# Side-chain swaps in a minibinder against a sigma-70 ECF-like domain

The target is an RNA polymerase sigma-70 ECF-like HTH domain-containing protein from unclassified Acidobacteriota.

Target sequence: MKDAGPDEVTVLLAKWRQGSEDAQERLMEVVQSELRRLAASYLRRERPGHTLQPTAVVNEAYLRLMPQRGVRWENRAHFFGIAAKMMRRVLVDHARRKRHATTSVGDGL

Starting binder: MTKREELYNIMLKAELLGIEAFQKVAEQEDEEIYELGDKLDELAEIIMKNPELIDEKKLDAMIKEYEEIIEKQKKIINQ

Modelled complex:
Amino acid sequence: MKDAGPDEVTVLLAKWRQGSEDAQERLMEVVQSELRRLAASYLRRERPGHTLQPTAVVNEAYLRLMPQRGVRWENRAHFFGIAAKMMRRVLVDHARRKRHATTSVGDGL
Amino acid sequence: MTKREELYNIMLKAELLGIEAFQKVAEQEDEEIYELGDKLDELAEIIMKNPELIDEKKLDAMIKEYEEIIEKQKKIINQ
């Protein structure tokens, strides 16, 4: 069994880029756990009950990260910086879809 | 710590603060938060796609741009 320390995440990322299925499984568990911790810290600090649930944000961000296997991840901050960006994009895209949906209804005059 | 590692650390900070700032004003359709988000997107795209091609002059410029974004995010969060 392996614990997820800072150096371990960097090693898992390197193995994941090389196609290791074991590293991919372990990294998925670690990434989801860490993304949930980040979301809990940042999505509920000021306004509990905002429009998107933290779990939904984490799941969507995770799905956006998985196609990025070919990226040369250098360390934990590099990876989680992009992971945080994906969470932010989920929030922004949701808000833009809401605004875009109201514009699309305008055809009904 | 290298300049590249500094860039990655400040990106993480700015993206997390970007989430927090967005949550603060998202229902208001604040133009500033979307403009800050566009800047974050441009910076992250460079880092995600071509991190090895970022030279030292570009690293310094990107770090400074993140610092400016963070200052604006903190004003939104703490207002």

All structures and effects on binding are computed predictions, not measurements.

## Around the target's H78 and I82

Round 1 makes the swap Y8->L in binder helix 1, where tyrosine hydrogen-bonds to the target's E74 and rests against E74, A77 and H78. For predicted binding, the swap is neutral and is not kept. Leucine retains contact with E74 and H78, while the binder's R4 gains a salt bridge to E74, perhaps offsetting the lost hydrogen bond.

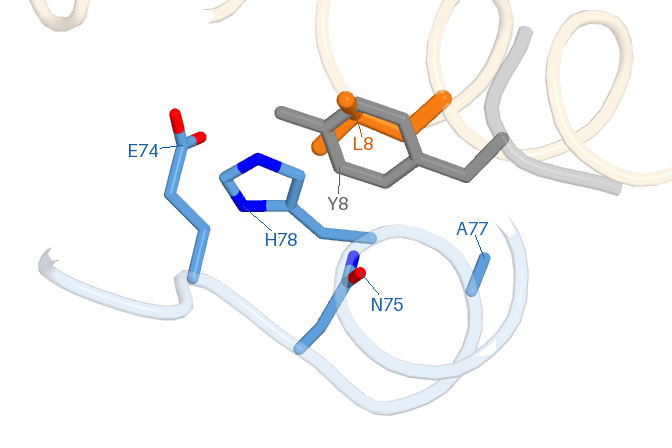
Y8->L beside target E74, A77 and H78, with the old side chain gray, the new one orange and target residues blue. The close-ups each come from a single predicted structure, whose polar contacts are dashed; the discussion ignores those that don't recur across predictions.

Round 2 combines M48->H + E52->Q. M48, in helix 2, lies against the target's I82, and loop residue E52 grazes its R72. The variant is predicted to bind more strongly than the starting design and becomes the current lead. Histidine keeps I82, reaches V71 and hydrogen-bonds to Q68, while glutamine remains peripheral. The new contacts suggest histidine is responsible, but neither swap is tested alone.

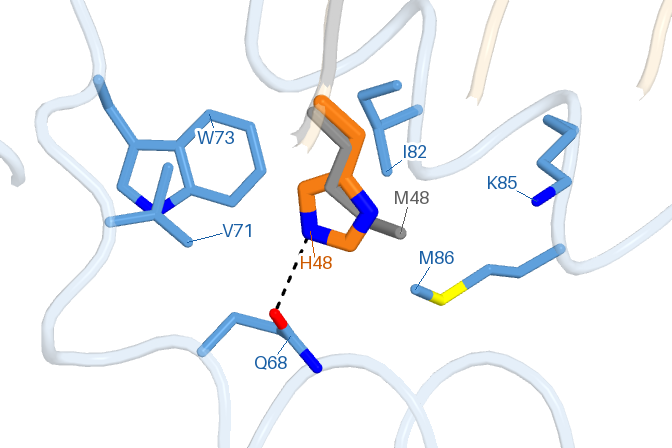
M48->H among target Q68, V71, W73 and I82.

Round 3 introduces N9->F at a helix 1 position that only brushes the target's A77. Modelled affinity is far lower than the current lead's, and the swap is dropped. Phenylalanine makes no more contact than asparagine, so the contacts leave the loss unexplained.

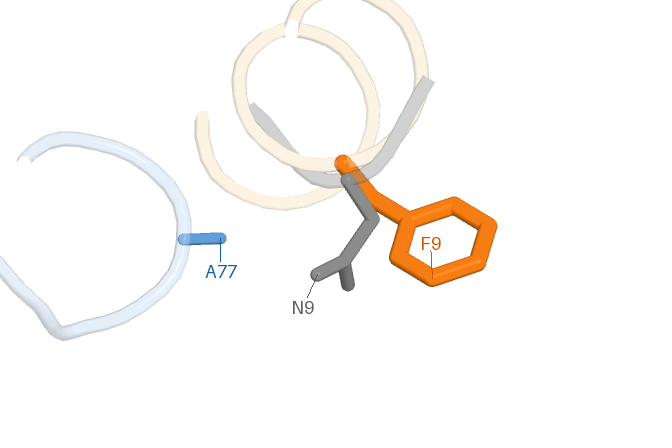
N9->F near target A77.

## The target's R44 loop and L91

Round 4 tests Q23->E in helix 1. Glutamine hydrogen-bonds to the target's backbone at Y42 and R44 and touches L43, R44 and L91. Incorporating the swap is expected to boost affinity, and it is carried forward. Glutamate forms salt bridges with R44 and R47, and the binder's E27 also pairs with R44. A negative charge probably suits this arginine-bearing loop better than a neutral amide.

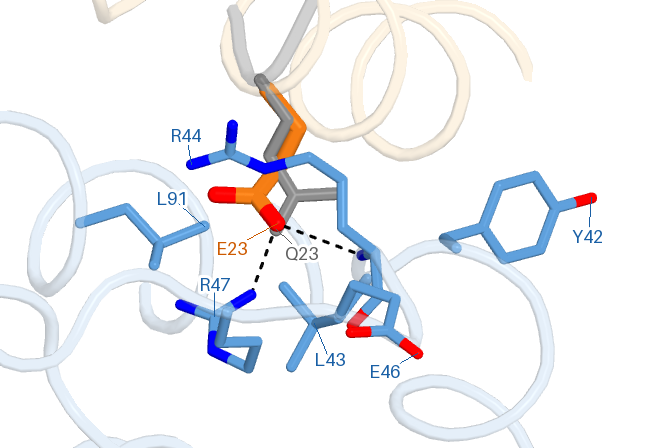
Q23->E beside target L43, R44 and R47.

Round 5 applies F22->M to a helix 1 ring that covers the target's L91, V92 and A95. This binder underperforms the current lead in predicted binding and is set aside. Methionine misses A95, and the salt bridges of binder E23 and E27 to the loop disappear. A flexible chain may fill this nonpolar patch less well than a ring.

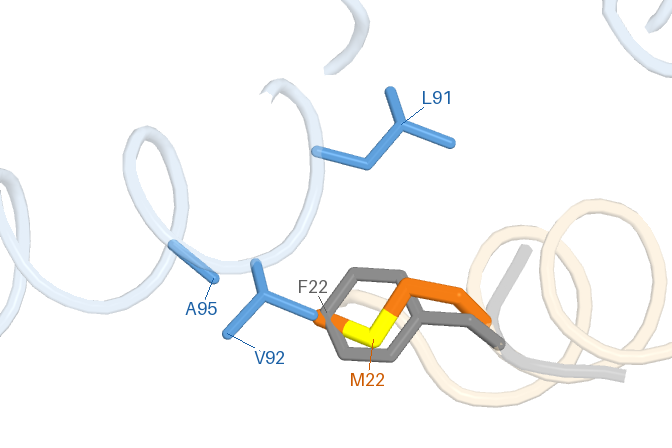
F22->M against target L91, V92 and A95.

## Helix 1 opposite the target's F80 and R88

Round 6 pairs L12->K + E20->Y. L12 sits against the target's F80 and G81, and E20 skims its Y42. The pair is strongly detrimental to predicted binding and is discarded. Lysine reaches the same residues as leucine, tyrosine finds no stable partner, and binder Y8 loses its hydrogen bond. Placing a charge on a nonpolar surface is a plausible cost, although either swap could contribute.

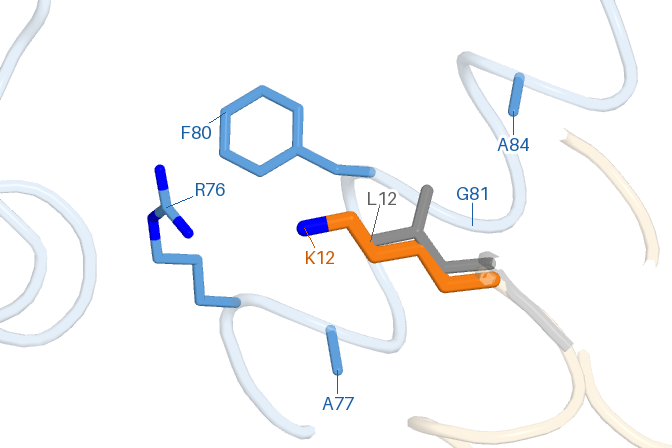
L12->K facing target F80 and G81.

Round 7 changes the leucine over the target's F80 and G81 by itself, with L12->A. The variant is predicted to bind less strongly, so leucine stays. Alanine loses F80 and only grazes A77 and G81. Because glycine has no side chain, the binder probably has to supply the nonpolar bulk here.

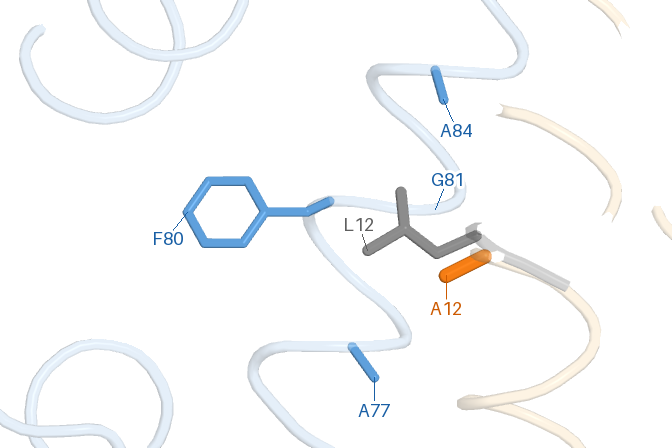
L12->A near target A77, F80 and G81.

Round 8 makes G18->A, where glycine has only glancing contact with the target's R88. Computed affinity is about the same, and the swap is not adopted. Alanine is equally marginal, though the backbone of binder G37 gains a hydrogen bond to R88. There appears to be room for a methyl group but little use for it.

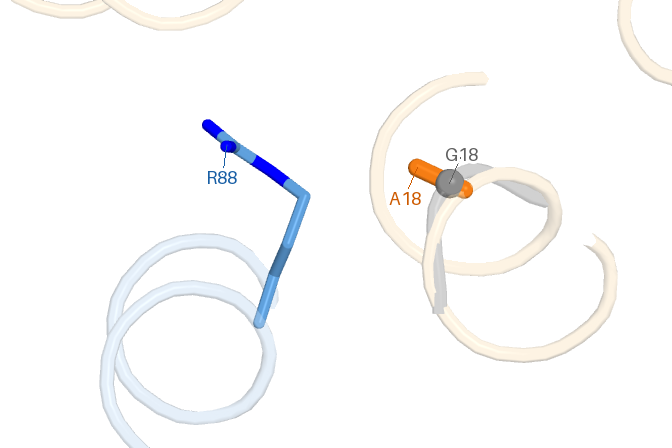
G18->A near target R88.

## Around the target's V92

Round 9 tests Y34->F in helix 2, where tyrosine leans on the target's V92 and R96. Removing the hydroxyl is not expected to alter affinity appreciably, and the current lead stands. Phenylalanine keeps V92 but loses R96, and binder E23 loses its bridge to R44. The ring seems to be sufficient at this position.

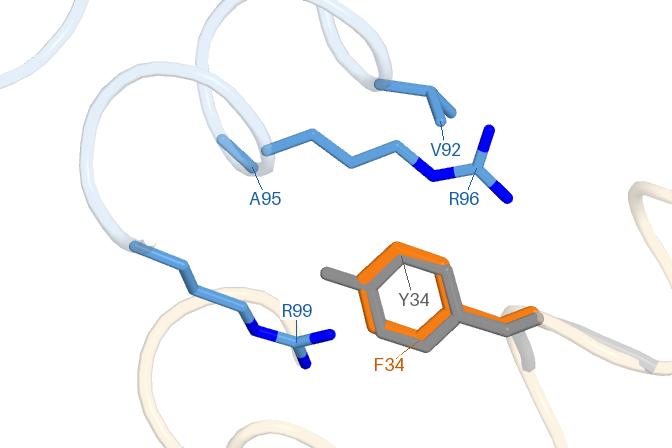
Y34->F beside target V92 and R96.

Round 10 returns to the ring over the target's L91, V92 and A95 with F22->W. This binder roughly matches the current lead in modelled binding and does not replace it. Tryptophan preserves those contacts, and binder Y34 gains a hydrogen bond to the target's R99. Together with the methionine result, this suggests that aromatic coverage matters more than the particular ring.

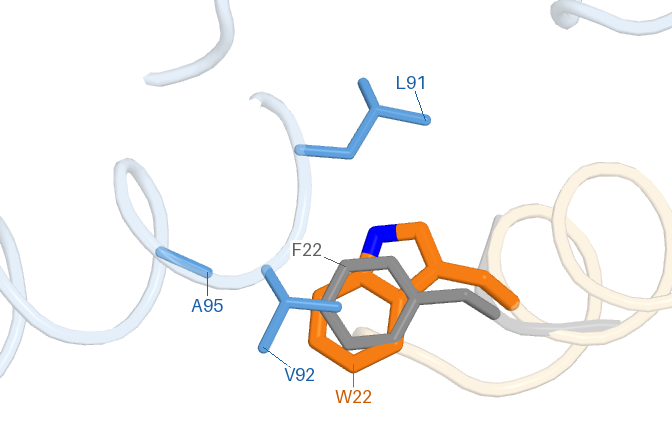
F22->W against target L91, V92 and A95.

Round 11 joins F22->V + D38->H, changing that same ring and a helix 2 aspartate that forms a salt bridge with the target's R96. For predicted binding, the combination is detrimental and is rejected. Valine reaches only V92, histidine makes no lasting contact, and binder E23 lets go of R44. Reduced coverage and the missing charge pair could each account for the decline.

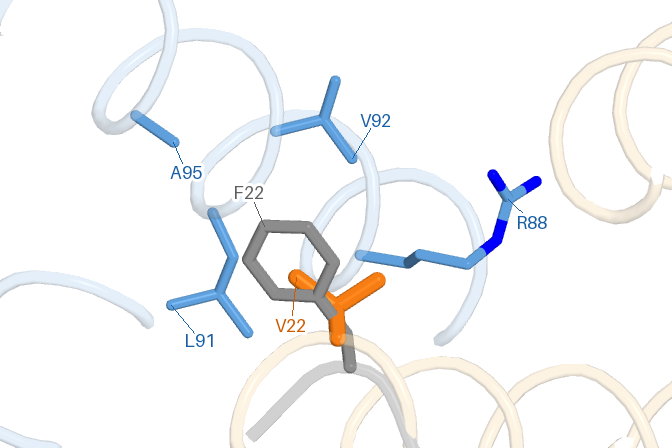
F22->V near target L91, V92 and A95.

## Polar contacts along both helices

Round 12 combines E15->H + E23->L in helix 1. E15 lies against the target's A84 and K85 and pairs with R88, while E23 engages R44 and R47. The variant is predicted to bind far less strongly than the current lead and is dropped. Histidine retains the packing but offers R88 only a hydrogen bond, and leucine merely brushes Y42. Removing acids from this basic surface is the likely cause, though their shares cannot be separated.

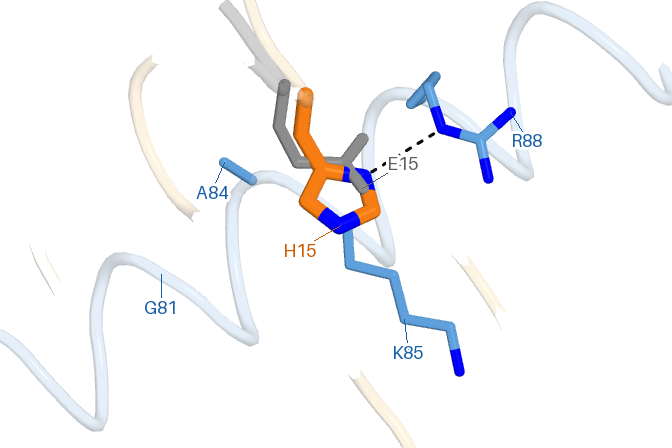
E15->H beside target A84, K85 and R88.

Round 13 applies Y8->E to the tyrosine that contacts the target's E74, A77 and H78. Modelled affinity is much lower, and tyrosine is retained. Glutamate hydrogen-bonds to N75 but abandons E74, and binder M11 loses the target's I82. Since leucine is tolerated here, repulsion from E74 or reduced nonpolar contact is a likelier explanation than the missing tyrosine hydroxyl.

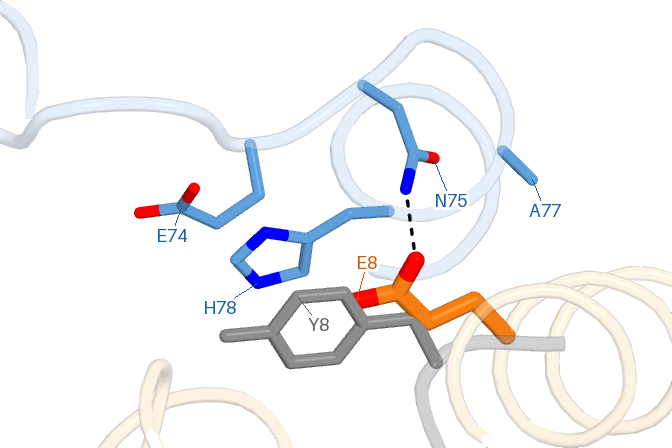
Y8->E among target E74, N75, A77 and H78.

Round 14 makes D41->Q + I47->D in helix 2. D41 bridges the target's R88 and R89, and the backbone of I47 hydrogen-bonds to its H78. Incorporating both is expected to reduce affinity sharply, so neither is kept. Glutamine only skims R88, aspartate only skims H78, and contacts shift along helix 1. The lost salt bridges are a plausible cause, but the swap at position 47 may matter too.

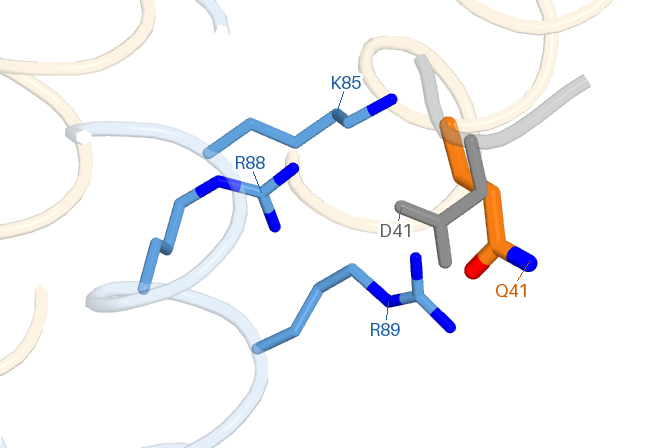
D41->Q near target K85, R88 and R89.

## The N-terminal turns of helix 1

Round 15 tries N9->F with E23 now in place, again replacing an asparagine that grazes the target's A77. This binder falls far short of the current lead in predicted binding and is discarded. The ring now reaches the target's Y42, while binder I19 loses Y42 and E23 loses L43 and its hydrogen bond to the R44 backbone. The bulky group may disturb how helix 1 sits, although the equally large loss in round 3 comes without these changes.

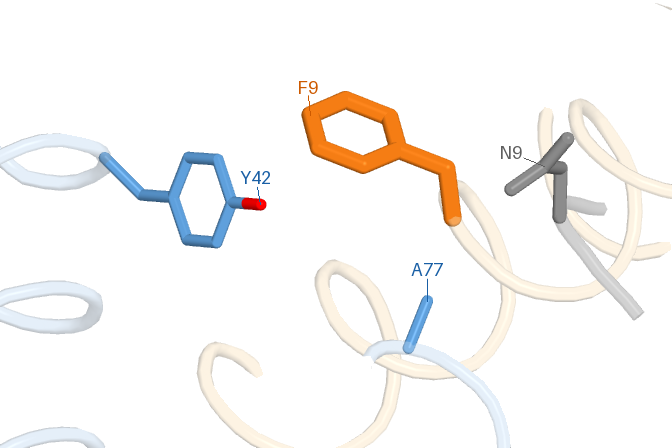
N9->F with target Y42 and A77.

Round 16 pairs Y8->K + E45->D. Y8 contacts the target's E74, A77 and H78, and E45, in helix 2, lightly touches its K85. The pair is detrimental to computed binding and is not retained. Lysine forms a salt bridge with E74 and aspartate with K85, but binder E23 disengages from R44. The new charge pairs apparently fail to compensate, and neither swap can be singled out.

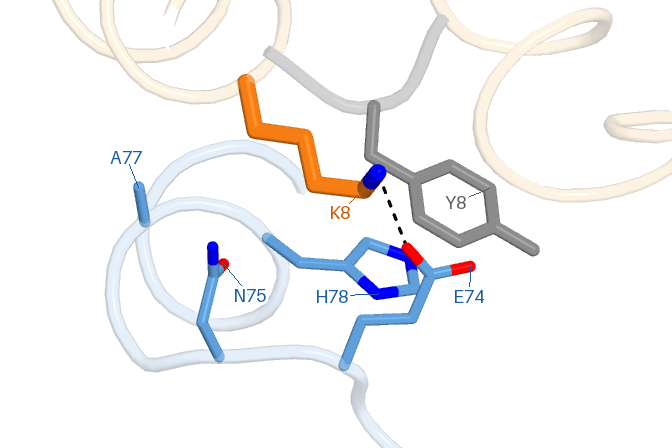
Y8->K beside target E74, A77 and H78.

Round 17 introduces E5->P, where glutamate makes only slight contact with the target's N75. The variant is predicted to bind less strongly, and the current lead stands. Proline is just as peripheral, yet binder Y8 loses its hydrogen bond to E74, M11 loses I82 and I19 loses Y42. Lacking a backbone amide hydrogen, proline may distort the beginning of the helix.

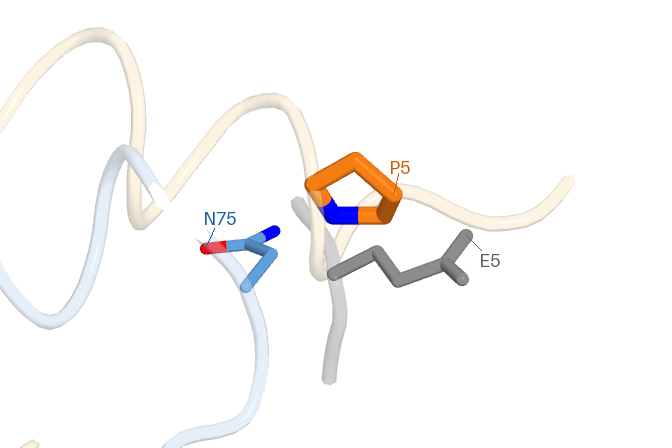
E5->P near target N75.

## What the target wants from a binder

The best design overall comes from round 4. It carries Q23->E + M48->H + E52->Q and is predicted to bind more strongly than the starting design, with a confidently modelled interface.

Final binder: MTKREELYNIMLKAELLGIEAFEKVAEQEDEEIYELGDKLDELAEIIHKNPQLIDEKKLDAMIKEYEEIIEKQKKIINQ

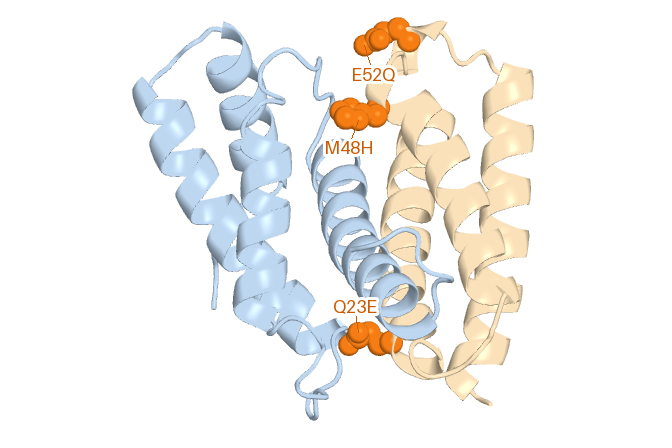
The final complex, with the target pale blue, the binder pale orange and side chains that differ from the start as orange spheres.

The predictions favor a nonpolar face on helix 1, flanked by acids that meet the target's arginines. On that face, binder position 8 suits tyrosine or leucine, position 12 a leucine over the target's F80 and G81, and position 22 an aromatic ring spanning L91, V92 and A95. Binder M11, L16 and I19 complete the face but are never varied. In helix 2, position 34 accepts either tyrosine or phenylalanine against the target's V92.

Among the acids, binder E23 has the clearest support, facing the target's R44 and R47. Binder E15, D38 and D41 pair with the target's R88, R96 and R88/R89 respectively and appear worth keeping, although each is changed only alongside another residue. Histidine at 48, reaching the target's Q68 and V71, is favored in combination with glutamine at 52.

The predictions disfavor glutamate at binder position 8, alanine at 12, methionine at 22, phenylalanine at 9 and proline at 5. Lysine at 8 or 12 and valine at 22 are also suspect, on the evidence of paired swaps alone.